The chemical problem at this site is a mixed surface. A nonpolar patch, built from aromatic, aliphatic and proline side chains, calls for greasy, well-shaped partners, while the loop next to it exposes backbone polar groups that go unsatisfied unless something hydrogen-bonds to them. A binder has to serve both without forcing a polar group into the greasy part or crowding the loops that reach it. The target is the YCII-related domain-containing protein from Actinomycetes, possibly one domain of a longer chain, and the binder is a nanobody of 126 residues. All structures and binding effects described here are computed predictions; none has been measured.

Target sequence: MTDYVFSFRVPADYAPNAETPAEWQAWFGELGPALVNIGHAVTEHAVLGEIGGAGSRFVAYSIVAAEDLDAALALAKDCPVLRVGGGVEVGPVMAVAGS

Starting nanobody: QVQLVESGGGLVQAGGSLRLSCAASGRTDHISLMGWFRQAQGKEREFVATISWEDGSTYYTNSVKGRFTISRDDATNTVYLQMNSLKPEDTAIYYCAAILFLFGVNIEEENSYAYWGQGTQVTVSS

This is the structural model for those sequences.
Amino acid sequence: MTDYVFSFRVPADYAPNAETPAEWQAWFGELGPALVNIGHAVTEHAVLGEIGGAGSRFVAYSIVAAEDLDAALALAKDCPVLRVGGGVEVGPVMAVAGS
Amino acid sequence: QVQLVESGGGLVQAGGSLRLSCAASGRTDHISLMGWFRQAQGKEREFVATISWEDGSTYYTNSVKGRFTISRDDATNTVYLQMNSLKPEDTAIYYCAAILFLFGVNIEEENSYAYWGQGTQVTVSS
Repeated sequence: MTDYVFSFRVPADYAPNAETPAEWQAWFGELGPALVNIGHAVTEHAVLGEIGGAGSRFVAYSIVAAEDLDAALALAKDCPVLRVGGGVEVGPVMAVAGS
Repeated sequence: QVQLVESGGGLVQAGGSLRLSCAASGRTDHISLMGWFRQAQGKEREFVATISWEDGSTYYTNSVKGRFTISRDDATNTVYLQMNSLKPEDTAIYYCAAILFLFGVNIEEENSYAYWGQGTQVTVSS
């Protein structure tokens, strides 16, 4: 088991609607014990330097436990941002001793 | 994953005071806000007050400002609603509710709250 950072992005023109909180809460419920840290959403963002293409914007992060990267991606597949043209970046947390 | 249990409801005369408590258990480290809604007979459930777990900021509906005070005890994962100068129109079932993740949230909308208690009756007699 390794902790993975999930970084969430949505299209630049995306706006949440009244059902958005419930959709996220349902997905977090499905993650269950794998959700190590629910994380934080941000109120705004800015970019310094080059971070690649796209008109997407960073909106939140979470920490999720999985056996490996493929398992982490499988957990991310139902994330609400994927249904609105957004994406999830996933990377393993570096550990001092390994886990 | 989070359980909320209210207590402290009851019958009180107009002008009196009552203190509600809501104890949270389970995955309480994921709570961002906890607060109170109320539902009077024949009406929709309405926002009363909420408090941020991160910085302690408080938010109130206009009809309770100056009379109600929301507070928290981090050691016991408990939120309190001190209700002073109670009026008959404060009569309602009071529900404790929690928000875990703040994306797309409107703190006055019940759909933003993931977990709910079973409610406690407050009755204010004239």

Numbering runs sequentially along each chain as shown, so the nanobody positions do not follow an antibody numbering scheme. In the starting model, CDR3 does most of the work. F101 and F103 cover the target's nonpolar patch, L100 rests on I38, V105 meets P21, and A114 lies against Q25. From CDR1, the side chains of R27 and H30 hydrogen-bond to the target backbone at L35 and V36, and H30 also touches L35 and I38. This design is the first template, and each candidate below is compared with the template current at that point.

The first candidate carries the substitution F101Y, in the middle of CDR3. It is predicted to be strongly harmful. In the template, F101 packs against W24, F28, I38, H40 and A60 of the target, a largely nonpolar set. With Y101 the model finds no placement of the nanobody that can be trusted, so the new contacts cannot be read. Tyrosine keeps the ring but adds a hydroxyl, and a likely reason for the failure is that this polar group is poorly suited to such greasy surroundings. F101 stays.

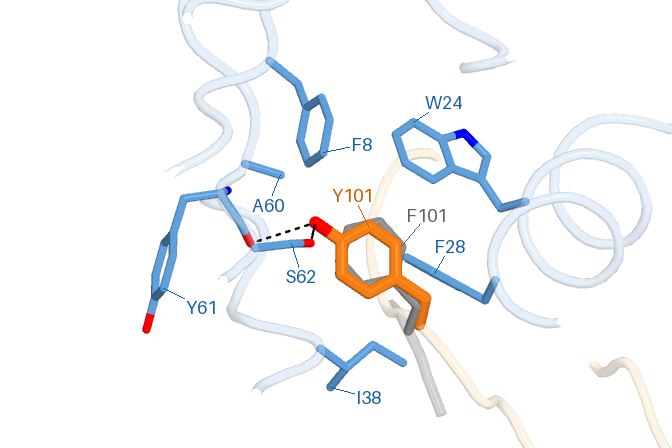
F101Y in close-up, with the old side chain in gray, the new one in orange and target residues in blue, among them W24, F28, I38 and A60. The close-ups each come from a single predicted structure, whose polar contacts are dashed; the text follows the consensus of the predictions, so the two can differ.

The next substitution makes the same change of residue two positions along CDR3: F103Y. Predicted binding is stronger, and Y103 enters the template. F103 lies against Y14, P16, T20, W24, A41 and V59 of the target, and Y103 touches exactly the same residues. This neighborhood includes polar groups on Y14 and T20, so it may be more accepting of a hydroxyl than the surroundings of F101, but the unchanged contacts do not themselves explain the gain.

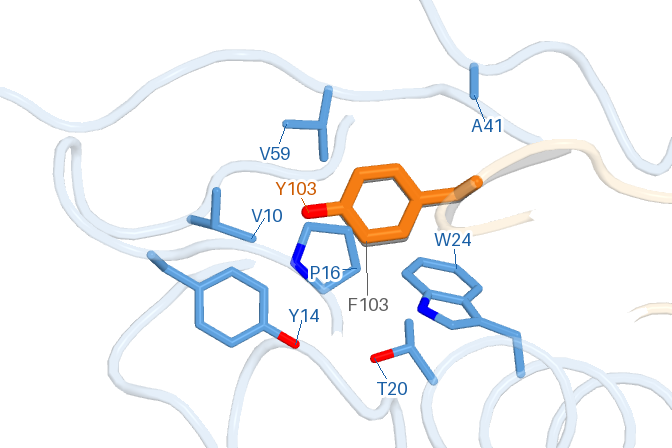
F103Y in close-up, with target residues including Y14, P16, T20, W24, A41 and V59.

Y113F takes a hydroxyl away near the end of CDR3. Computed binding goes down, though not drastically, and the template keeps Y113. Before and after the change, residue 113 makes only slight contact with Q25 of the target, so the interface looks the same. The lost hydroxyl is the only chemical difference and presumably matters in some way, perhaps within the nanobody itself, but the contacts do not show how.

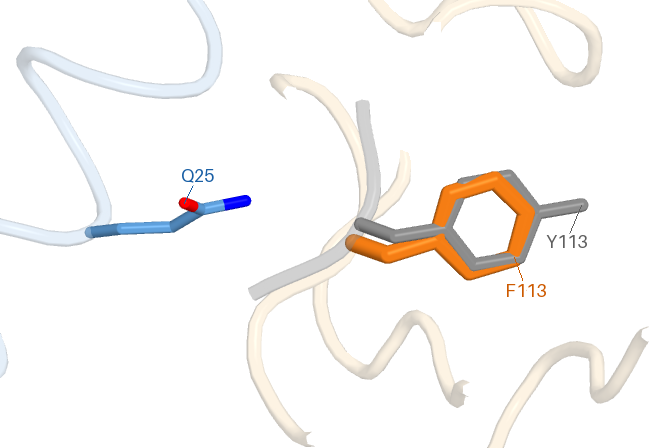
Y113F in close-up, beside Q25 of the target.

F101L returns to the residue that faces W24, F28, I38, H40 and A60, this time replacing the aromatic ring with a branched aliphatic chain. The effect is predicted to be severely deleterious, and the template is unchanged. No dependable arrangement of the complex emerges with L101. Leucine is nonpolar, so polarity cannot be the trouble here; more likely it is too small, and lacks the flat ring, to replace phenylalanine beside W24 and F28.

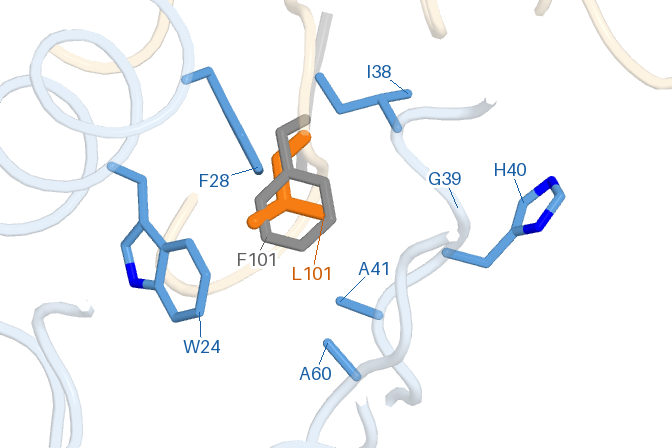
F101L in close-up, with target residues including W24, F28, I38, H40 and A60.

L102W puts a much larger side chain between the two aromatic residues of CDR3. It is predicted to diminish binding greatly, so L102 remains. Residue 102 itself changes little at the interface, since leucine and tryptophan alike only graze A41 of the target. The losses are elsewhere: R27 no longer hydrogen-bonds to the backbone of V36, and F101 no longer packs on H40. The added bulk probably disturbs how neighboring parts of the nanobody settle on the target.

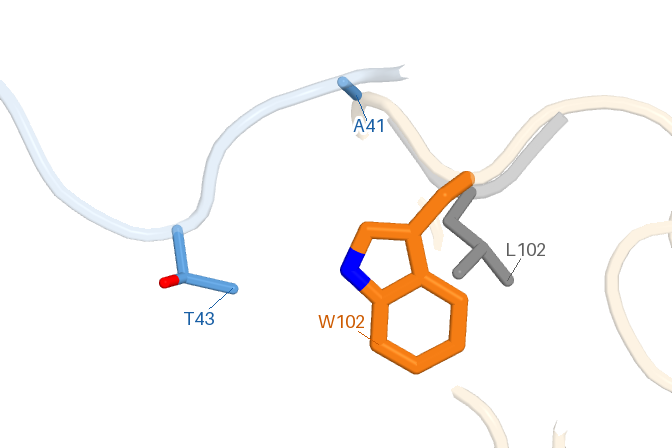
L102W in close-up, near A41 and T43 of the target.

In Y103V, the aromatic side chain that spans Y14, P16, T20, W24, A41 and V59 gives way to a short aliphatic one. Predicted binding is far weaker, and Y103 is kept. The model offers no reliable pose for V103. Valine is nonpolar but much smaller than tyrosine, and it probably cannot cover so broad a set of target residues.

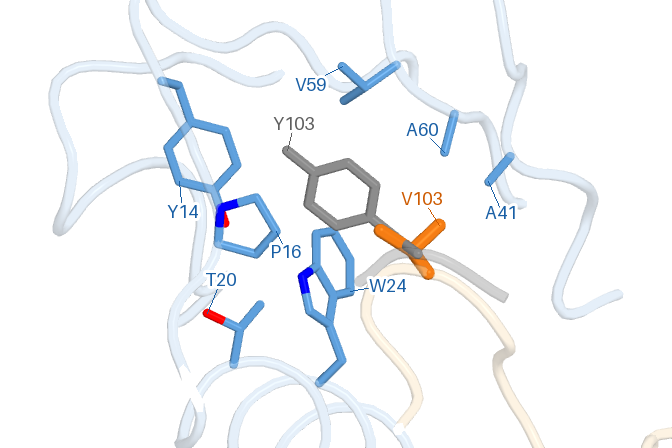
Y103V in close-up, with target residues including Y14, P16, T20, W24, A41 and V59.

G104R gives a long, charged side chain to a CDR3 position that had none. The result is predicted to be very harmful, and the glycine stays in the template. G104 sits close to P16, N17 and P21 of the target but touches them only lightly. Once arginine is there, the complex can no longer be placed with any assurance. The simplest inference is that there is little room for a large side chain at this point.

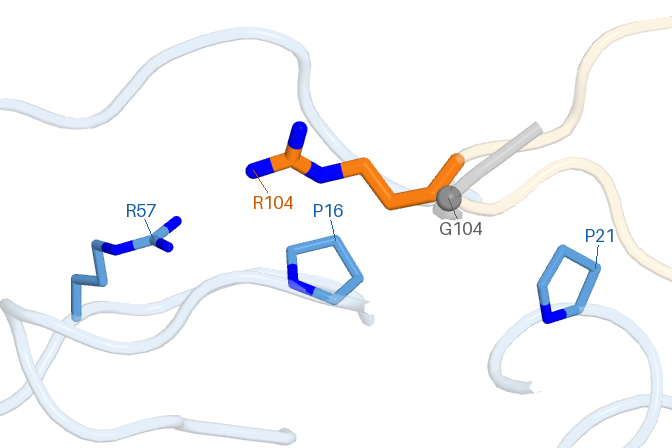
G104R in close-up, with P16, P21 and R57 of the target.

G104Y tests the same glycine with a bulky aromatic residue that carries no charge. Binding is again predicted to suffer badly, and the template does not change. G104's light contacts with P16, N17 and P21 are replaced by a model too uncertain to interpret. Because tyrosine is neutral, charge alone cannot account for trouble at this position, and size remains the likelier cause.

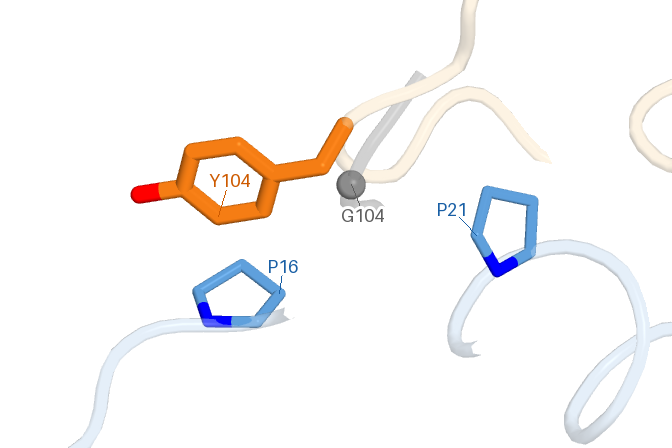
G104Y in close-up, with P16 and P21 of the target.

L33A trims a side chain in CDR1. The substitution is predicted to be beneficial, and A33 joins Y103 in the template. Neither leucine nor alanine makes a lasting contact with the target here, so the effect must be indirect. One difference does appear in CDR3, where the backbone of N111 now hydrogen-bonds to Q25 of the target. The smaller residue may let the loops settle a little differently, but the contacts do not establish that link.

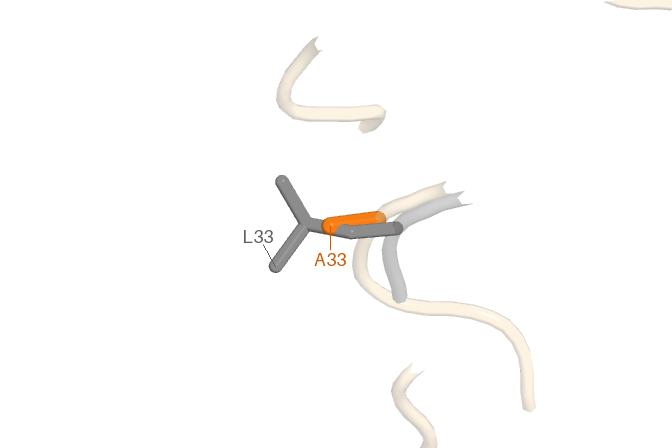
L33A in close-up, with no target residue close enough to be drawn.

S112Q lengthens a side chain late in CDR3. Computed binding goes down sharply, and S112 is retained. In the template, the backbone of S112 hydrogen-bonds to Q25 of the target, a contact that does not use the serine side chain. Glutamine could in principle make the same backbone bond, yet the model finds no trustworthy position for it. Its polarity is not unusual for this spot, so the extra length is the more plausible problem.

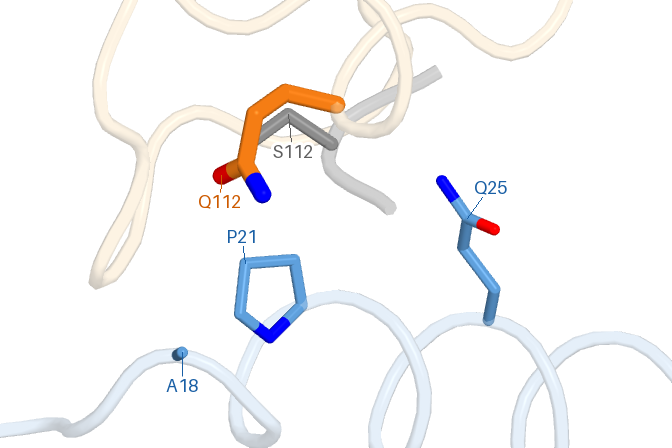
S112Q in close-up, with A18, P21 and Q25 of the target.

G104H brings a third kind of side chain, an aromatic ring with polar nitrogens, to the glycine near P16, N17 and P21. It is predicted to be highly deleterious, and G104 stays. This time the new contacts can be read: H104 packs on P16, and the backbone of F101 gains a hydrogen bond to Q25. Against that, H30 loses its packing on N37 and its hydrogen bond to the backbone of I38, while F101 loses A60. The local gain seems to come at the cost of contacts elsewhere, as might be expected if the added bulk shifts the loops.

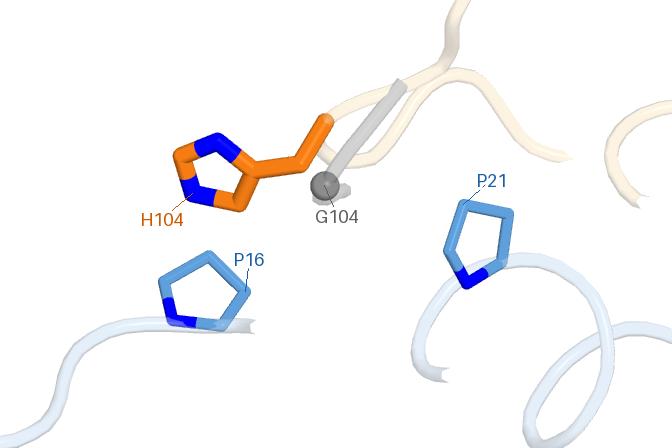
G104H in close-up, with P16 and P21 of the target.

S32K replaces a small polar residue of CDR1 with a long, positively charged one. The substitution is predicted to boost binding, and K32 becomes part of the template. S32 has no steady contact with the target. K32 reaches it, with its side chain hydrogen-bonding to the backbone of G39 and packing on H40, while F101 gives up its own contact with H40. The new polar contact with the exposed loop probably outweighs that loss.

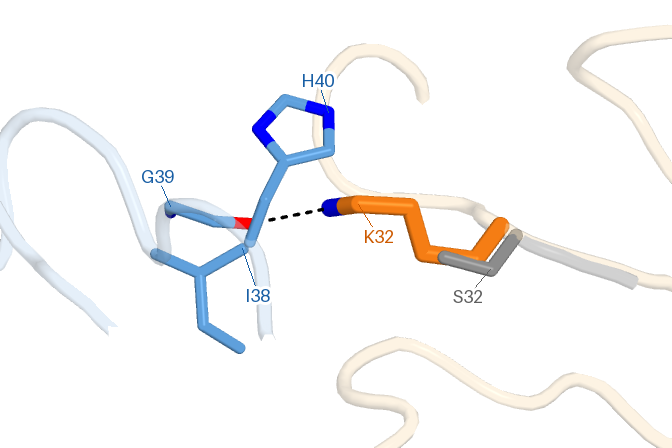
S32K in close-up, with I38, G39 and H40 of the target.

Y103D places a small, negatively charged side chain where the tyrosine covers Y14, P16, T20, W24, A41 and V59. Predicted binding is much weaker, and Y103 remains. No pose of the D103 version is reliable enough to interpret. Aspartate has no ring to lay against this surface, and burying its charge among mostly nonpolar groups would likely be costly.

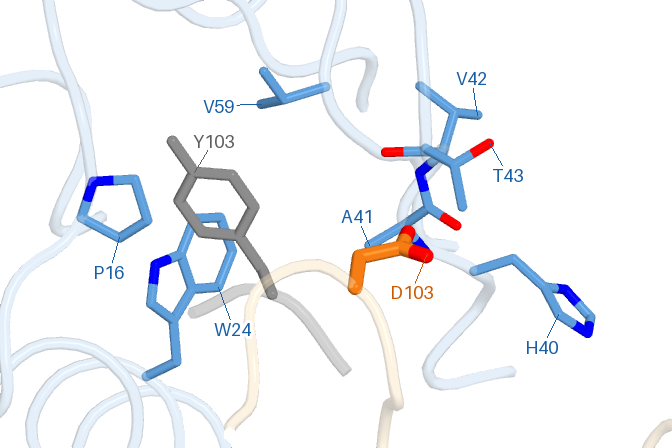
Y103D in close-up, with the variant laid onto the earlier design's pose, near P16, W24, H40, A41 and V59 of the target.

F101W enlarges the aromatic side chain that now packs on W24, F28, I38 and A60. It is predicted to be neutral, and the template keeps phenylalanine. W101 holds all four of those contacts and adds G39 and H40, but L100 loses its contact with I38. The gains and the loss may roughly cancel. Tryptophan is large, aromatic and mostly nonpolar, which fits its acceptance here.

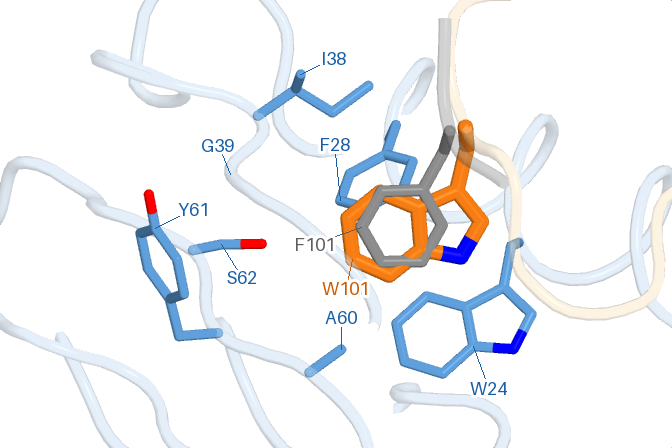
F101W in close-up, with target residues including W24, F28, I38, G39 and A60.

L100V shortens the aliphatic side chain next door. The change is predicted to be harmless but brings no gain, so L100 is not replaced. Leucine packs on I38 of the target, and valine does the same. Both are nonpolar and branched, and the contact seems not to depend on the small difference in size.

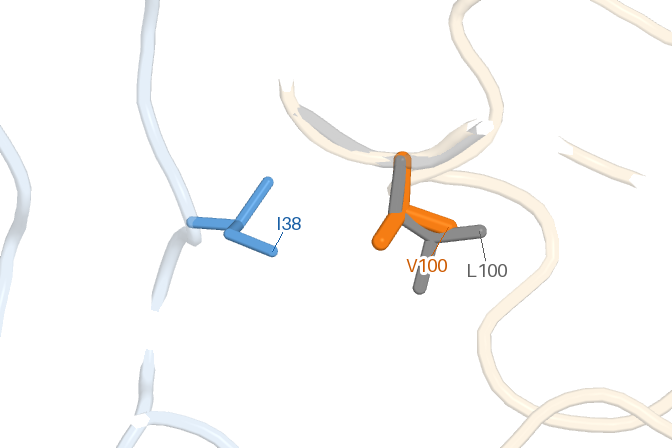
L100V in close-up, beside I38 of the target.

E109Q removes a negative charge from CDR3 while keeping nearly the same shape. Computed binding holds steady, and the template still carries E109. Either residue only brushes A18 of the target. With no charged partner among its contacts, the glutamate's charge probably contributes little.

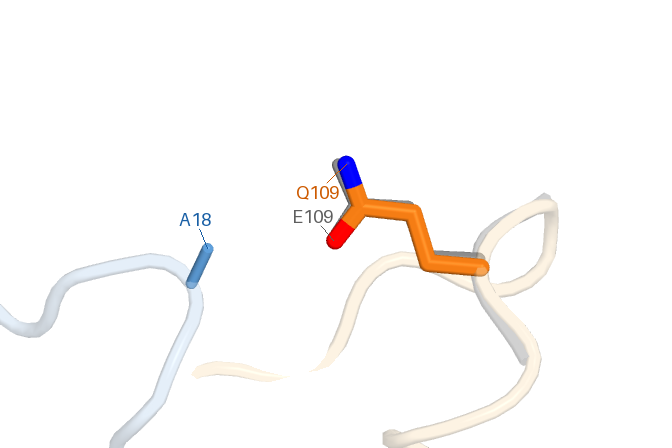
E109Q in close-up, beside A18 of the target.

Y103F takes the hydroxyl back off residue 103, now in a template that also contains K32 and A33. Binding is predicted to be essentially unaffected, and Y103 stays. The phenylalanine packs on Y14, P16, T20, W24, A41 and V59, just as the tyrosine does. The ring appears to do most of the work, and the benefit seen when tyrosine first replaced phenylalanine does not show in this later setting.

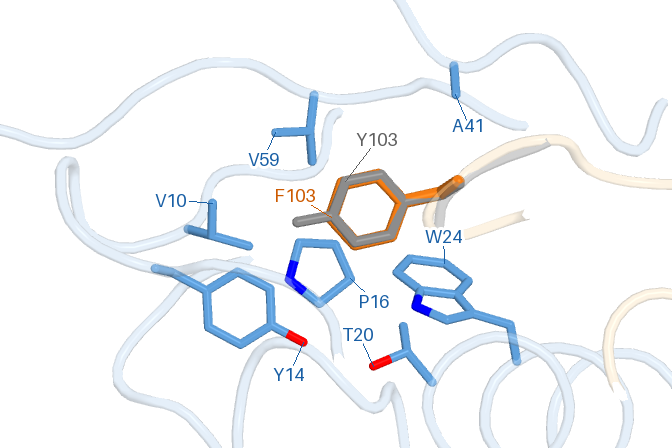
Y103F in close-up, with target residues including Y14, P16, T20, W24, A41 and V59.

The best design overall is therefore the template carrying S32K/L33A/F103Y, and its predicted binding is far stronger than that of the starting nanobody.

Final nanobody: QVQLVESGGGLVQAGGSLRLSCAASGRTDHIKAMGWFRQAQGKEREFVATISWEDGSTYYTNSVKGRFTISRDDATNTVYLQMNSLKPEDTAIYYCAAILFLYGVNIEEENSYAYWGQGTQVTVSS

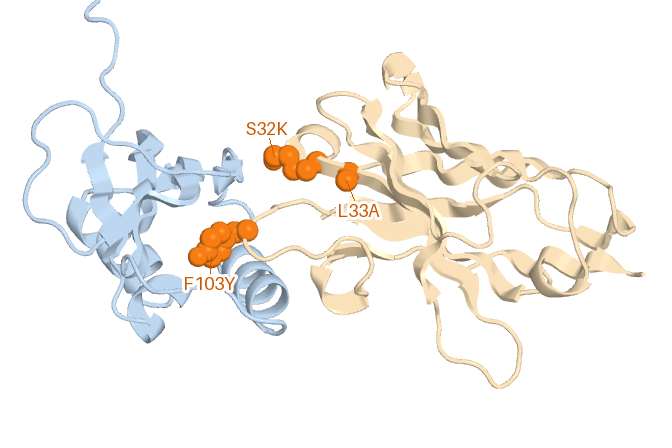
The whole final complex, with the target in pale blue, the nanobody in pale orange, and the side chains that differ from the start shown as orange spheres.

What this target wants from a binder, as far as the predictions go, is two aromatic anchors in CDR3 and polar reach from CDR1. Position 101 faces W24, F28, I38 and A60 and favors a large, mostly nonpolar ring: phenylalanine and tryptophan serve equally, while tyrosine and leucine fail. Position 103 spans Y14, P16, T20, W24, A41 and V59 and also needs a ring, but there tyrosine and phenylalanine both work. Tyrosine's advantage is uncertain, since it appears in one template and not in the other. Valine and aspartate are to be avoided. Beside these anchors, position 100 needs only a modest aliphatic side chain for I38.

The loop from L35 to G39 rewards side chains that can hydrogen-bond to its backbone. Lysine at 32 does this at G39, and in the final model R27 does so at L35 and V36, and H30 at I38. Neither R27 nor H30 has been varied, so their importance is inferred from contacts alone. The same holds for E54 in CDR2, which hydrogen-bonds to H40 in the final model.

The predictions also warn against bulk around the anchors. Glycine at 104 is favored over arginine, tyrosine and histidine, though no small replacement has been tried. Leucine at 102 is favored over tryptophan, and serine at 112 over glutamine. Alanine is preferred to leucine at 33 and tyrosine to phenylalanine at 113, for reasons the contacts leave open. Position 109 accepts glutamate or glutamine equally, which leaves it free for other design needs.